# Fitting a nanobody to an XRE family regulator

The surface in question is a patch of helices and connecting loops, where leucines lie among polar and charged side chains. It belongs to an XRE family transcriptional regulator from Oxalobacteraceae, and the binder is a nanobody (VHH). All structures and outcomes here are computed predictions, and none has been confirmed by experiment.

Target, possibly one domain of the full protein: MANILDIPSSEEFQYDPNNLLDTLIKTLGIKNDAALSRALEVAPPVISKIRHKILPVGPSLLIRMHEESGLSIREIRNLMGDRREKFRMPDQL

Starting nanobody: QVQLVESGGGMVQPGGSLRLSCAASGFTFSSHFMHWVRRAPGKGPEWVSTISLRGRAESYADSVEGRFTISRDNAKNTLYLQMNSLKPEDTALYYCAKGAGGLNGFAIDYWGQGTQVTVSS

Here is the predicted structure of the unmutated complex.
């Protein structure tokens, strides 16, 4: 908690987790966050905390999103605006 | 060749139950959304249910929600539809349908011959 708040920011990071979560709801054909939490095997508060930017989307959750929806990790990161970090290898063909 | 072979249809009284199966071959079953679609006499196709790749996201038409349950067994390449509390308006030819890959996973690109479900007294 304190480490995140203490990190100096020299660049603005555009982060839109709601776009990702709303796209997953559409892609999976489900109706709401409760259904999404079940599909991703997380407790319902986790989805809410991601929407309010209290929790990040971690690597394990990215993998579950990929495994259930068929979207690539690159597509998932693009949907949430995580464009400031370069991926080196997993995004080949 | 993609093949989808439905089975488990039949005649049943109102309030009864049936379990449909769909044997899939010719593609990587676990990489596709799967659907049930039905066609009642004299009507066009009606979407019934959809299931995600690992089966953790399920969706249903309002007319069947709470009565029907979609499931899949990826080890057996088989899709299922458990139909409970059947009504005469559920009478239809039921098709198993394969979703296209990618962002348009709901788009259907193949379906089977169908299995007939008849609900009557």

Numbering runs sequentially along each chain and follows no antibody scheme. Each variant is made from, and compared with, the parent sequence, meaning the best design so far. The starting nanobody has no reliable placement on the target, so none of its residues can be assigned a partner.

## S59Q

Binder Ser59 in CDR2 becomes glutamine, a longer polar side chain. Keep or toss? Toss; predicted binding worsens. The nanobody still has no settled position, so there is no sign that the extra reach finds a partner.

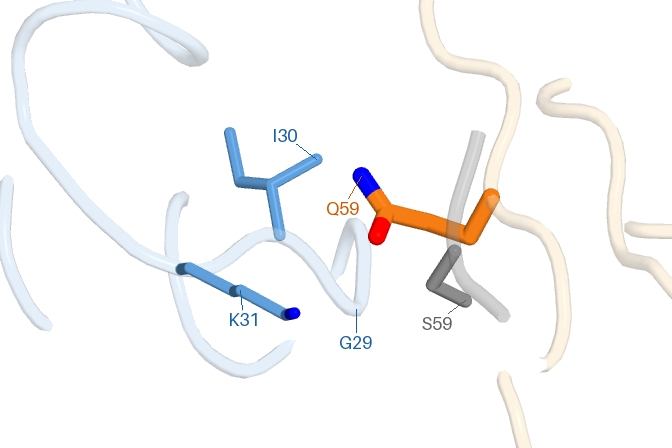
S59Q near target Gly29, Ile30 and Lys31, with the old side chain gray, the new one orange and target residues blue. In every panel, a dashed line is a polar contact in that particular model; the text follows the consensus of the predictions, so the two can differ.

## S52N

Would trading the small hydroxyl of binder Ser52, in CDR2, for an amide be a step backward? Yes, modelled binding worsens. The placement stays uncertain, though one possibility is that the loop has little room for asparagine.

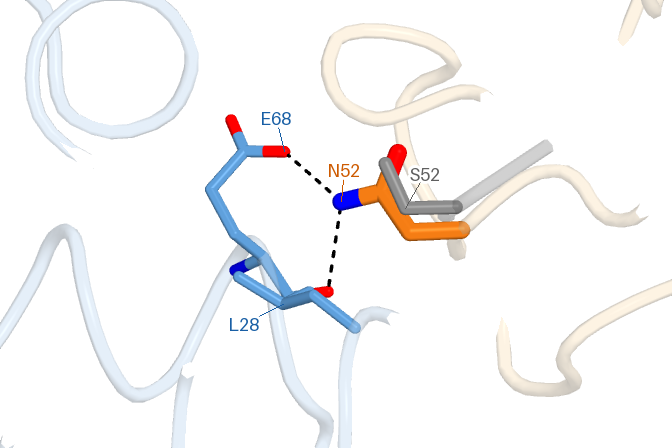
S52N beside target Leu28 and Glu68.

## L53Y/G55K

In the binder's CDR2, Leu53 becomes an aromatic tyrosine and Gly55 a positively charged lysine. What's the verdict? Neutral. Predicted binding is about the same, and the parent sequence stays.

This variant does have identifiable contacts. Tyr53 hydrogen-bonds to target Arg64, while Lys55 rests against target Glu67 and hydrogen-bonds to its backbone. Plausible new bonds do not necessarily make a better design.

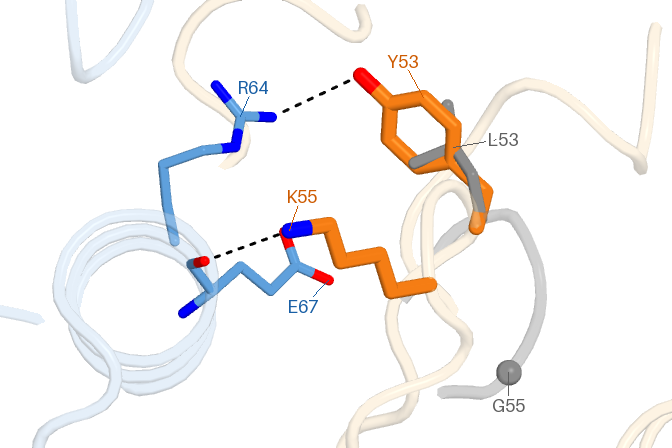
L53Y/G55K with target Arg64 and Glu67, the old binder overlaid on the new pose.

## L53Y

Now binder Leu53 becomes tyrosine while Gly55 stays. Is this swap one to keep? No, toss it; computed binding weakens. No dependable pose emerges, which suggests that the tyrosine's bond to target Arg64 relies on the accompanying lysine.

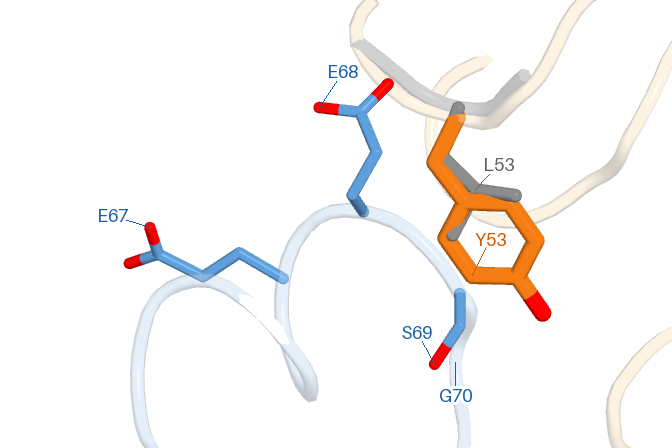
L53Y beside target Glu67, Glu68, Ser69 and Gly70.

## S59H

Binder Ser59 becomes histidine, whose ring can donate or accept hydrogen bonds. Does that set the binder back? Yes, binding is predicted to worsen. There are no trustworthy contacts to inspect, but glutamine and histidine both trail serface-bound expectations for a larger polar group, hinting that small size matters here.

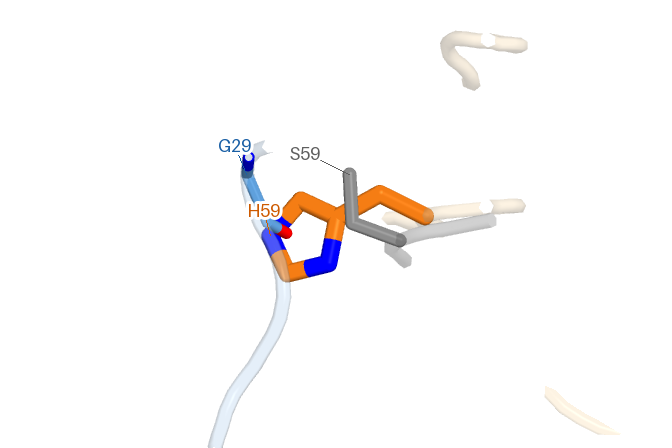
S59H near target Gly29.

## R56E/F106H

Binder Arg56 in CDR2 reverses its charge to become glutamate, and Phe106 in CDR3 becomes the more polar histidine. How does the pair fare? Unfavourably, with weaker predicted binding. The pose is unresolved, and the loss cannot be assigned to either swap.

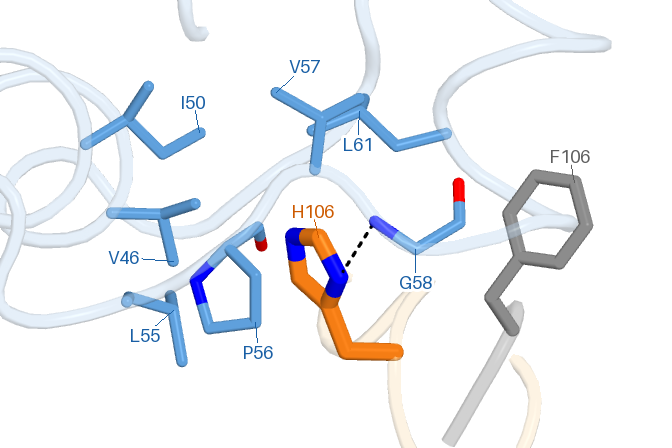
F106H among target Val46, Ile50, Leu55, Pro56 and Leu61, the old binder overlaid on the new pose.

## F33K/A57H

Binder Phe33 in CDR1 becomes lysine, and Ala57 in CDR2 grows into histidine. Keep or toss? Toss; modelled binding declines. No firm placement appears. Both swaps put polar groups where nonpolar ones were, which could be costly if they must be buried, but their effects are not separated.

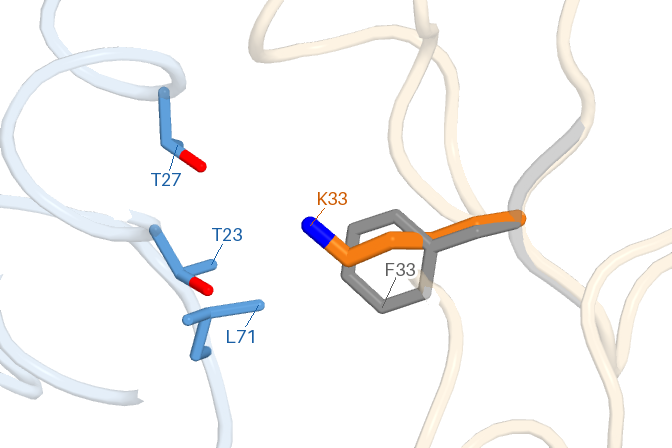
F33K with target Thr23, Thr27 and Leu71, the old binder overlaid on the new pose.

## F33N/L53Y

Would asparagine in place of binder Phe33, together with tyrosine in place of Leu53, be a step backward? Yes, expected binding worsens. The nanobody's position remains in doubt. Since L53Y is unfavourable alone, this variant says little about the asparagine.

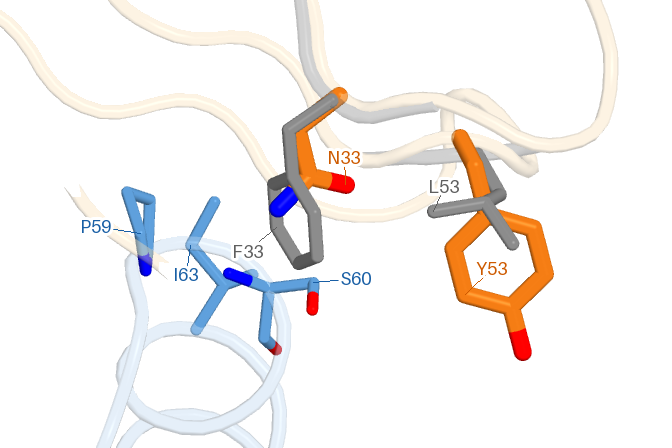
F33N/L53Y with target Pro59, Ser60 and Ile63, the old binder overlaid on the new pose.

## G55K

Binder Gly55 becomes lysine, this time with Leu53 retained. What's the verdict? Unfavourable; predicted binding is weaker, and no clear pose forms. L53Y and G55K each hurt alone yet are neutral together, so the effects of neighbouring swaps need not add up.

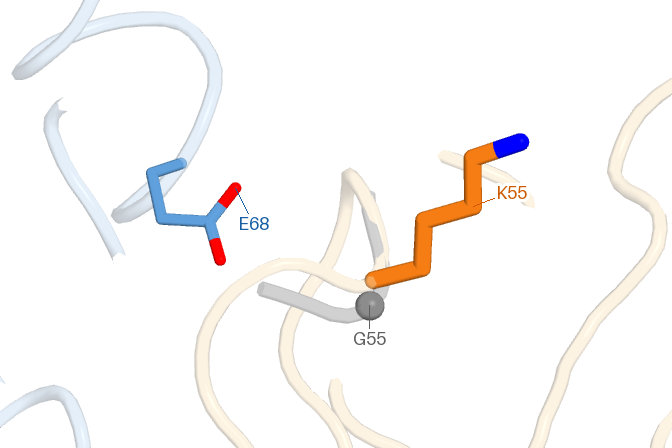
G55K beside target Glu68.

## L53A

Binder Leu53 is trimmed to the single methyl group of alanine. Keep it or toss it? Toss; computed binding worsens. Contacts remain undefined. With both alanine and tyrosine doing worse as single swaps, leucine's intermediate size or branched shape may suit this position.

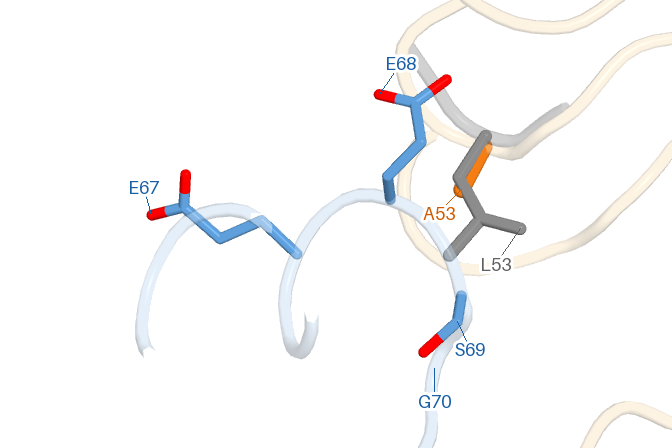
L53A beside target Glu67, Glu68, Ser69 and Gly70.

## R56Y

Binder Arg56 gives up its charge for a tyrosine ring. Does the binder lose ground? Yes, predicted binding falls, again without a reliable placement. Both variants that remove this arginine do worse, consistent with a useful role for its charge or reach.

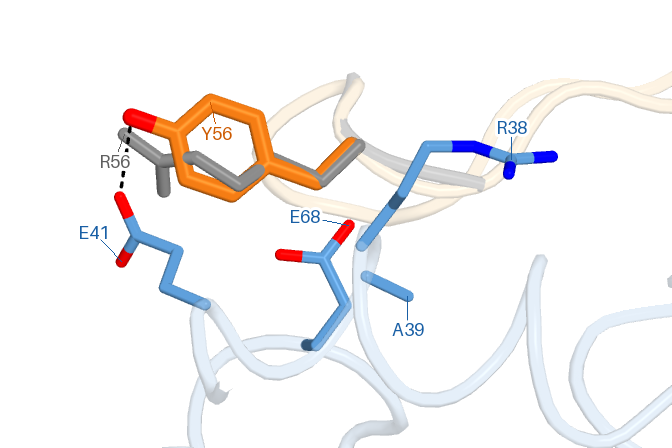
R56Y near target Arg38, Ala39, Glu41 and Glu68.

## A100G/G101S

In the binder's CDR3, Ala100 loses its methyl group and Gly101 becomes serine, in effect shifting a flexible glycine one place earlier. What's the verdict? Strongly favourable: predicted binding improves by a large margin, and this variant becomes the parent sequence.

The nanobody now has a defined pose, yet Gly100 makes no lasting contact and Ser101 only grazes target Ser69 and Gly70. So little contact hardly explains the gain. Glycine allows backbone angles that other residues resist, so moving it may let CDR3 take a better-fitting shape. Neither swap can be credited alone.

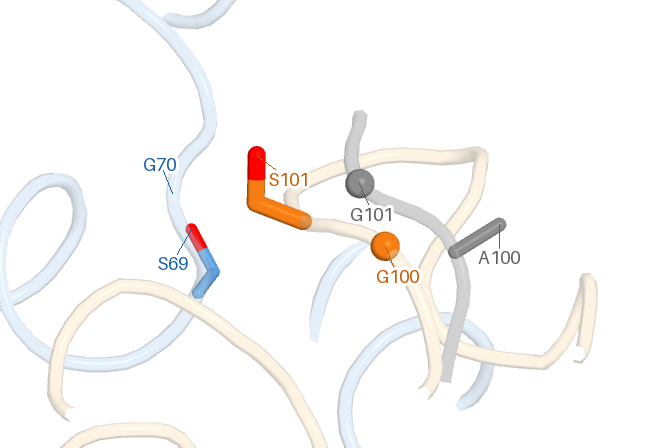
A100G/G101S beside target Ser69 and Gly70.

## L103F

Binder Leu103 in CDR3, which lies against target Leu71, becomes phenylalanine. Keep or toss? Keep; modelled binding improves, and Phe103 joins the parent sequence.

The ring retains the contact with target Leu71 and also reaches Glu75 and Leu79 on the adjoining helix. Its broad face probably covers more of the nonpolar surface offered by the two leucines and the carbon stem of the glutamate.

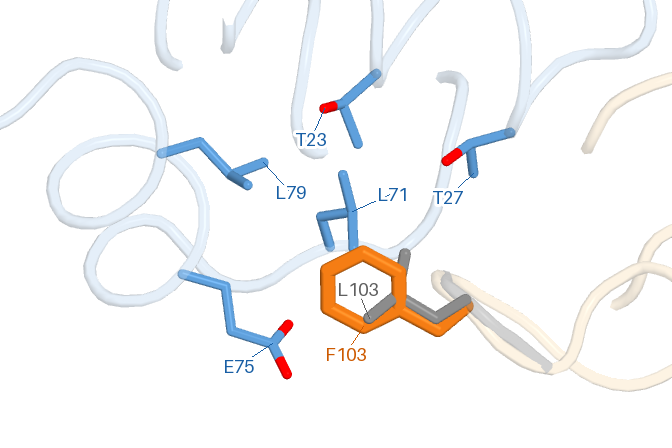
L103F among target Thr23, Thr27, Leu71, Glu75 and Leu79.

## F103I

Binder Phe103 spans target Leu71, Glu75 and Leu79. Would isoleucine there be a step backward? Yes, predicted binding worsens, so phenylalanine stays.

Ile103 only brushes target Thr27 and Leu71. Being hydrophobic is apparently not enough: isoleucine is shorter and branches close to the backbone, which may keep it from filling the space the ring occupies.

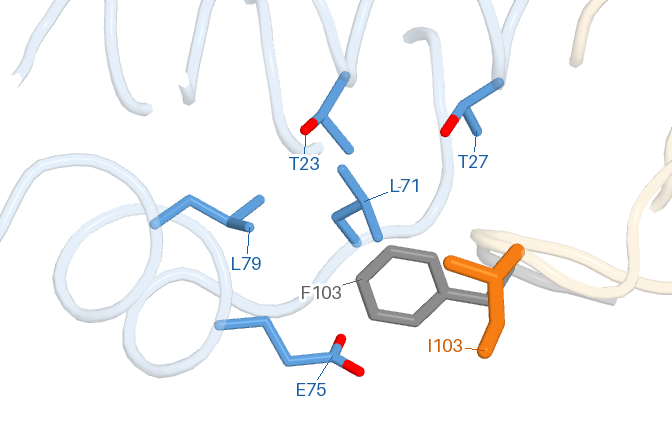
F103I among target Thr23, Thr27, Leu71, Glu75 and Leu79.

## N104R

Binder Asn104 in CDR3, which has no consistent partner on the target, becomes arginine. How does this swap fare? Favourably: computed binding improves, and Arg104 is carried forward.

The arginine has no consistent partner either, and binder Ser59 loses a hydrogen bond to the backbone of target Gly29. The contacts therefore do not explain the gain. An effect on loop shape or a distant attraction to the site's glutamates is possible, but speculative.

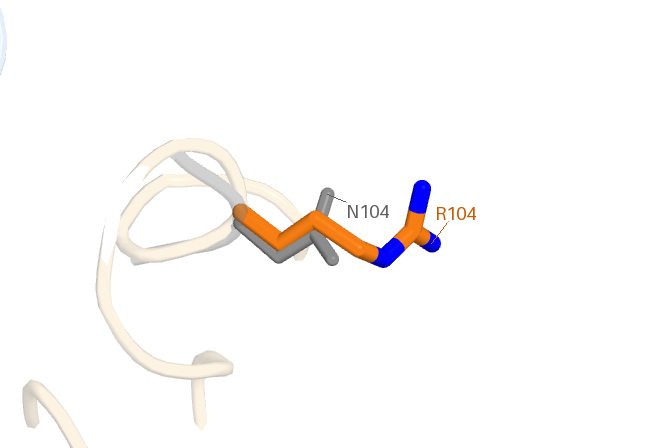
N104R, with no target residue close enough to be drawn.

## F33M/L53Q

Binder Phe33 sits against target Thr27, Leu28 and Ser69. Binder Leu53 lies along target Glu67, Glu68 and Ser69, and its backbone hydrogen-bonds to that of Glu68. They become methionine and glutamine, respectively. Keep or toss? Toss; predicted binding is far worse.

Met33 touches only target Leu28. Gln53 preserves the backbone bond and adds a hydrogen bond to the backbone of target Ser69, but loses contact with Glu67. Elsewhere, binder Gly102 loses its backbone bond to target Ser69, while binder Arg54 gains salt bridges to target Glu41 and Glu68, and binder Phe106 meets target Leu28.

The new contacts apparently cannot make up for the lost packing and backbone pairing, perhaps because exposed polar groups already interact well with water. Either swap, or both, could be responsible.

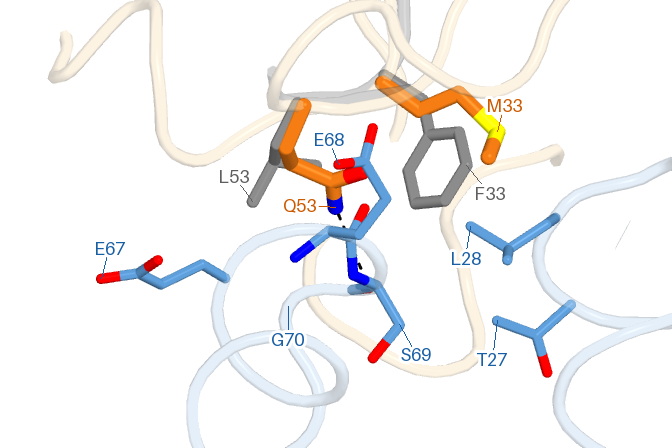
F33M/L53Q with target Thr27, Leu28 and Glu67 through Gly70.

## F106W

Binder Phe106 in CDR3 rests on target Gly29. Would the larger tryptophan be a step backward? No, more like standing still: predicted binding is about the same, and the parent sequence keeps phenylalanine.

Trp106 still covers target Gly29 and adds a hydrogen bond to the backbone of target Thr27. Glycine leaves the backbone open to either flat ring, and the new bond may merely replace one that tryptophan would make with water.

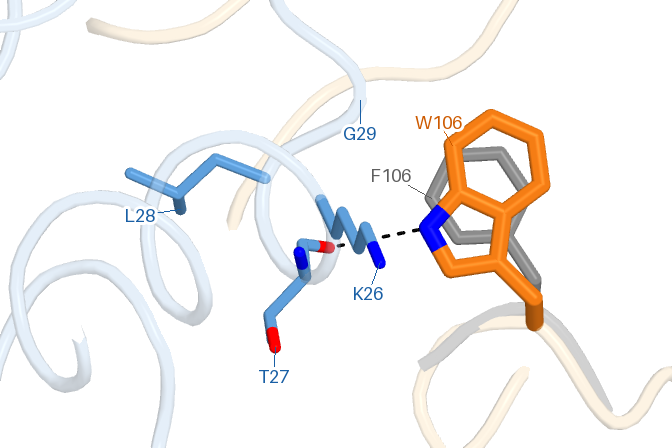
F106W beside target Lys26, Thr27, Leu28 and Gly29.

## F103L

With Arg104 now beside it, binder Phe103, which contacts target Leu71, Glu75 and Leu79, returns to leucine. What's the verdict? Unfavourable, with weaker modelled binding.

Leu103 reaches only target Leu71. Phenylalanine thus beats leucine with either asparagine or arginine next door, supporting the idea that its wider coverage matters.

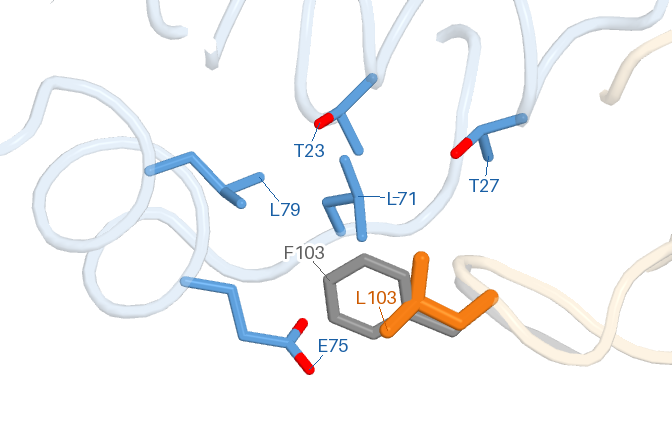
F103L among target Thr23, Thr27, Leu71, Glu75 and Leu79.

## A100G/G101S/L103F/N104R

The best design overall carries these four CDR3 swaps. Its predicted binding is far better than that of the starting nanobody, and its interface is modelled with confidence.

Final nanobody: QVQLVESGGGMVQPGGSLRLSCAASGFTFSSHFMHWVRRAPGKGPEWVSTISLRGRAESYADSVEGRFTISRDNAKNTLYLQMNSLKPEDTALYYCAKGGSGFRGFAIDYWGQGTQVTVSS

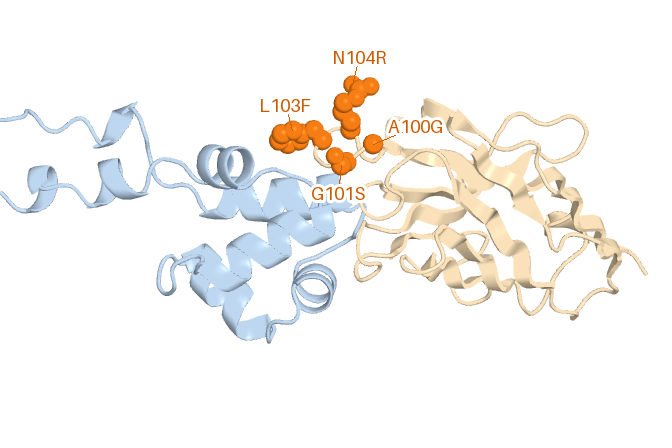
The whole final complex, with the target pale blue, the binder pale orange and the side chains that differ from the start as orange spheres.

## What this target wants from a binder

The predictions favour an unchanged CDR2 gathered around target Glu68. That glutamate takes hydrogen bonds from binder Ser52 and from the backbone of binder residues 53 to 56. Binder Arg56 forms salt bridges with target Glu41 and Glu68, and binder Leu53 lies along target residues 67 to 69. This points to a small hydroxyl at 52, a medium-sized aliphatic side chain at 53 and a long, positive one at 56.

On the nonpolar parts of the site, the predictions favour aromatic rings. The clearest case is binder Phe103, over target Leu71, Glu75 and Leu79. Binder Phe33 covers target Thr27, Leu28 and Ser69, though it is never swapped alone, and either phenylalanine or tryptophan at binder position 106 suits target Gly29. Binder Ala57 also touches target Leu28, and Glu65 in the binder's framework forms a salt bridge with target Lys31.

The favoured CDR3 has Gly100 with Ser101, plus Arg104, all with little or no direct contact, and a backbone bond from binder Gly102 to target Ser69. The predictions argue against leucine or isoleucine at binder position 103, replacing Leu53 or Arg56, and enlarging Ser52, Gly55 or Ser59 individually. They also caution against giving up close packing for extra polar contacts.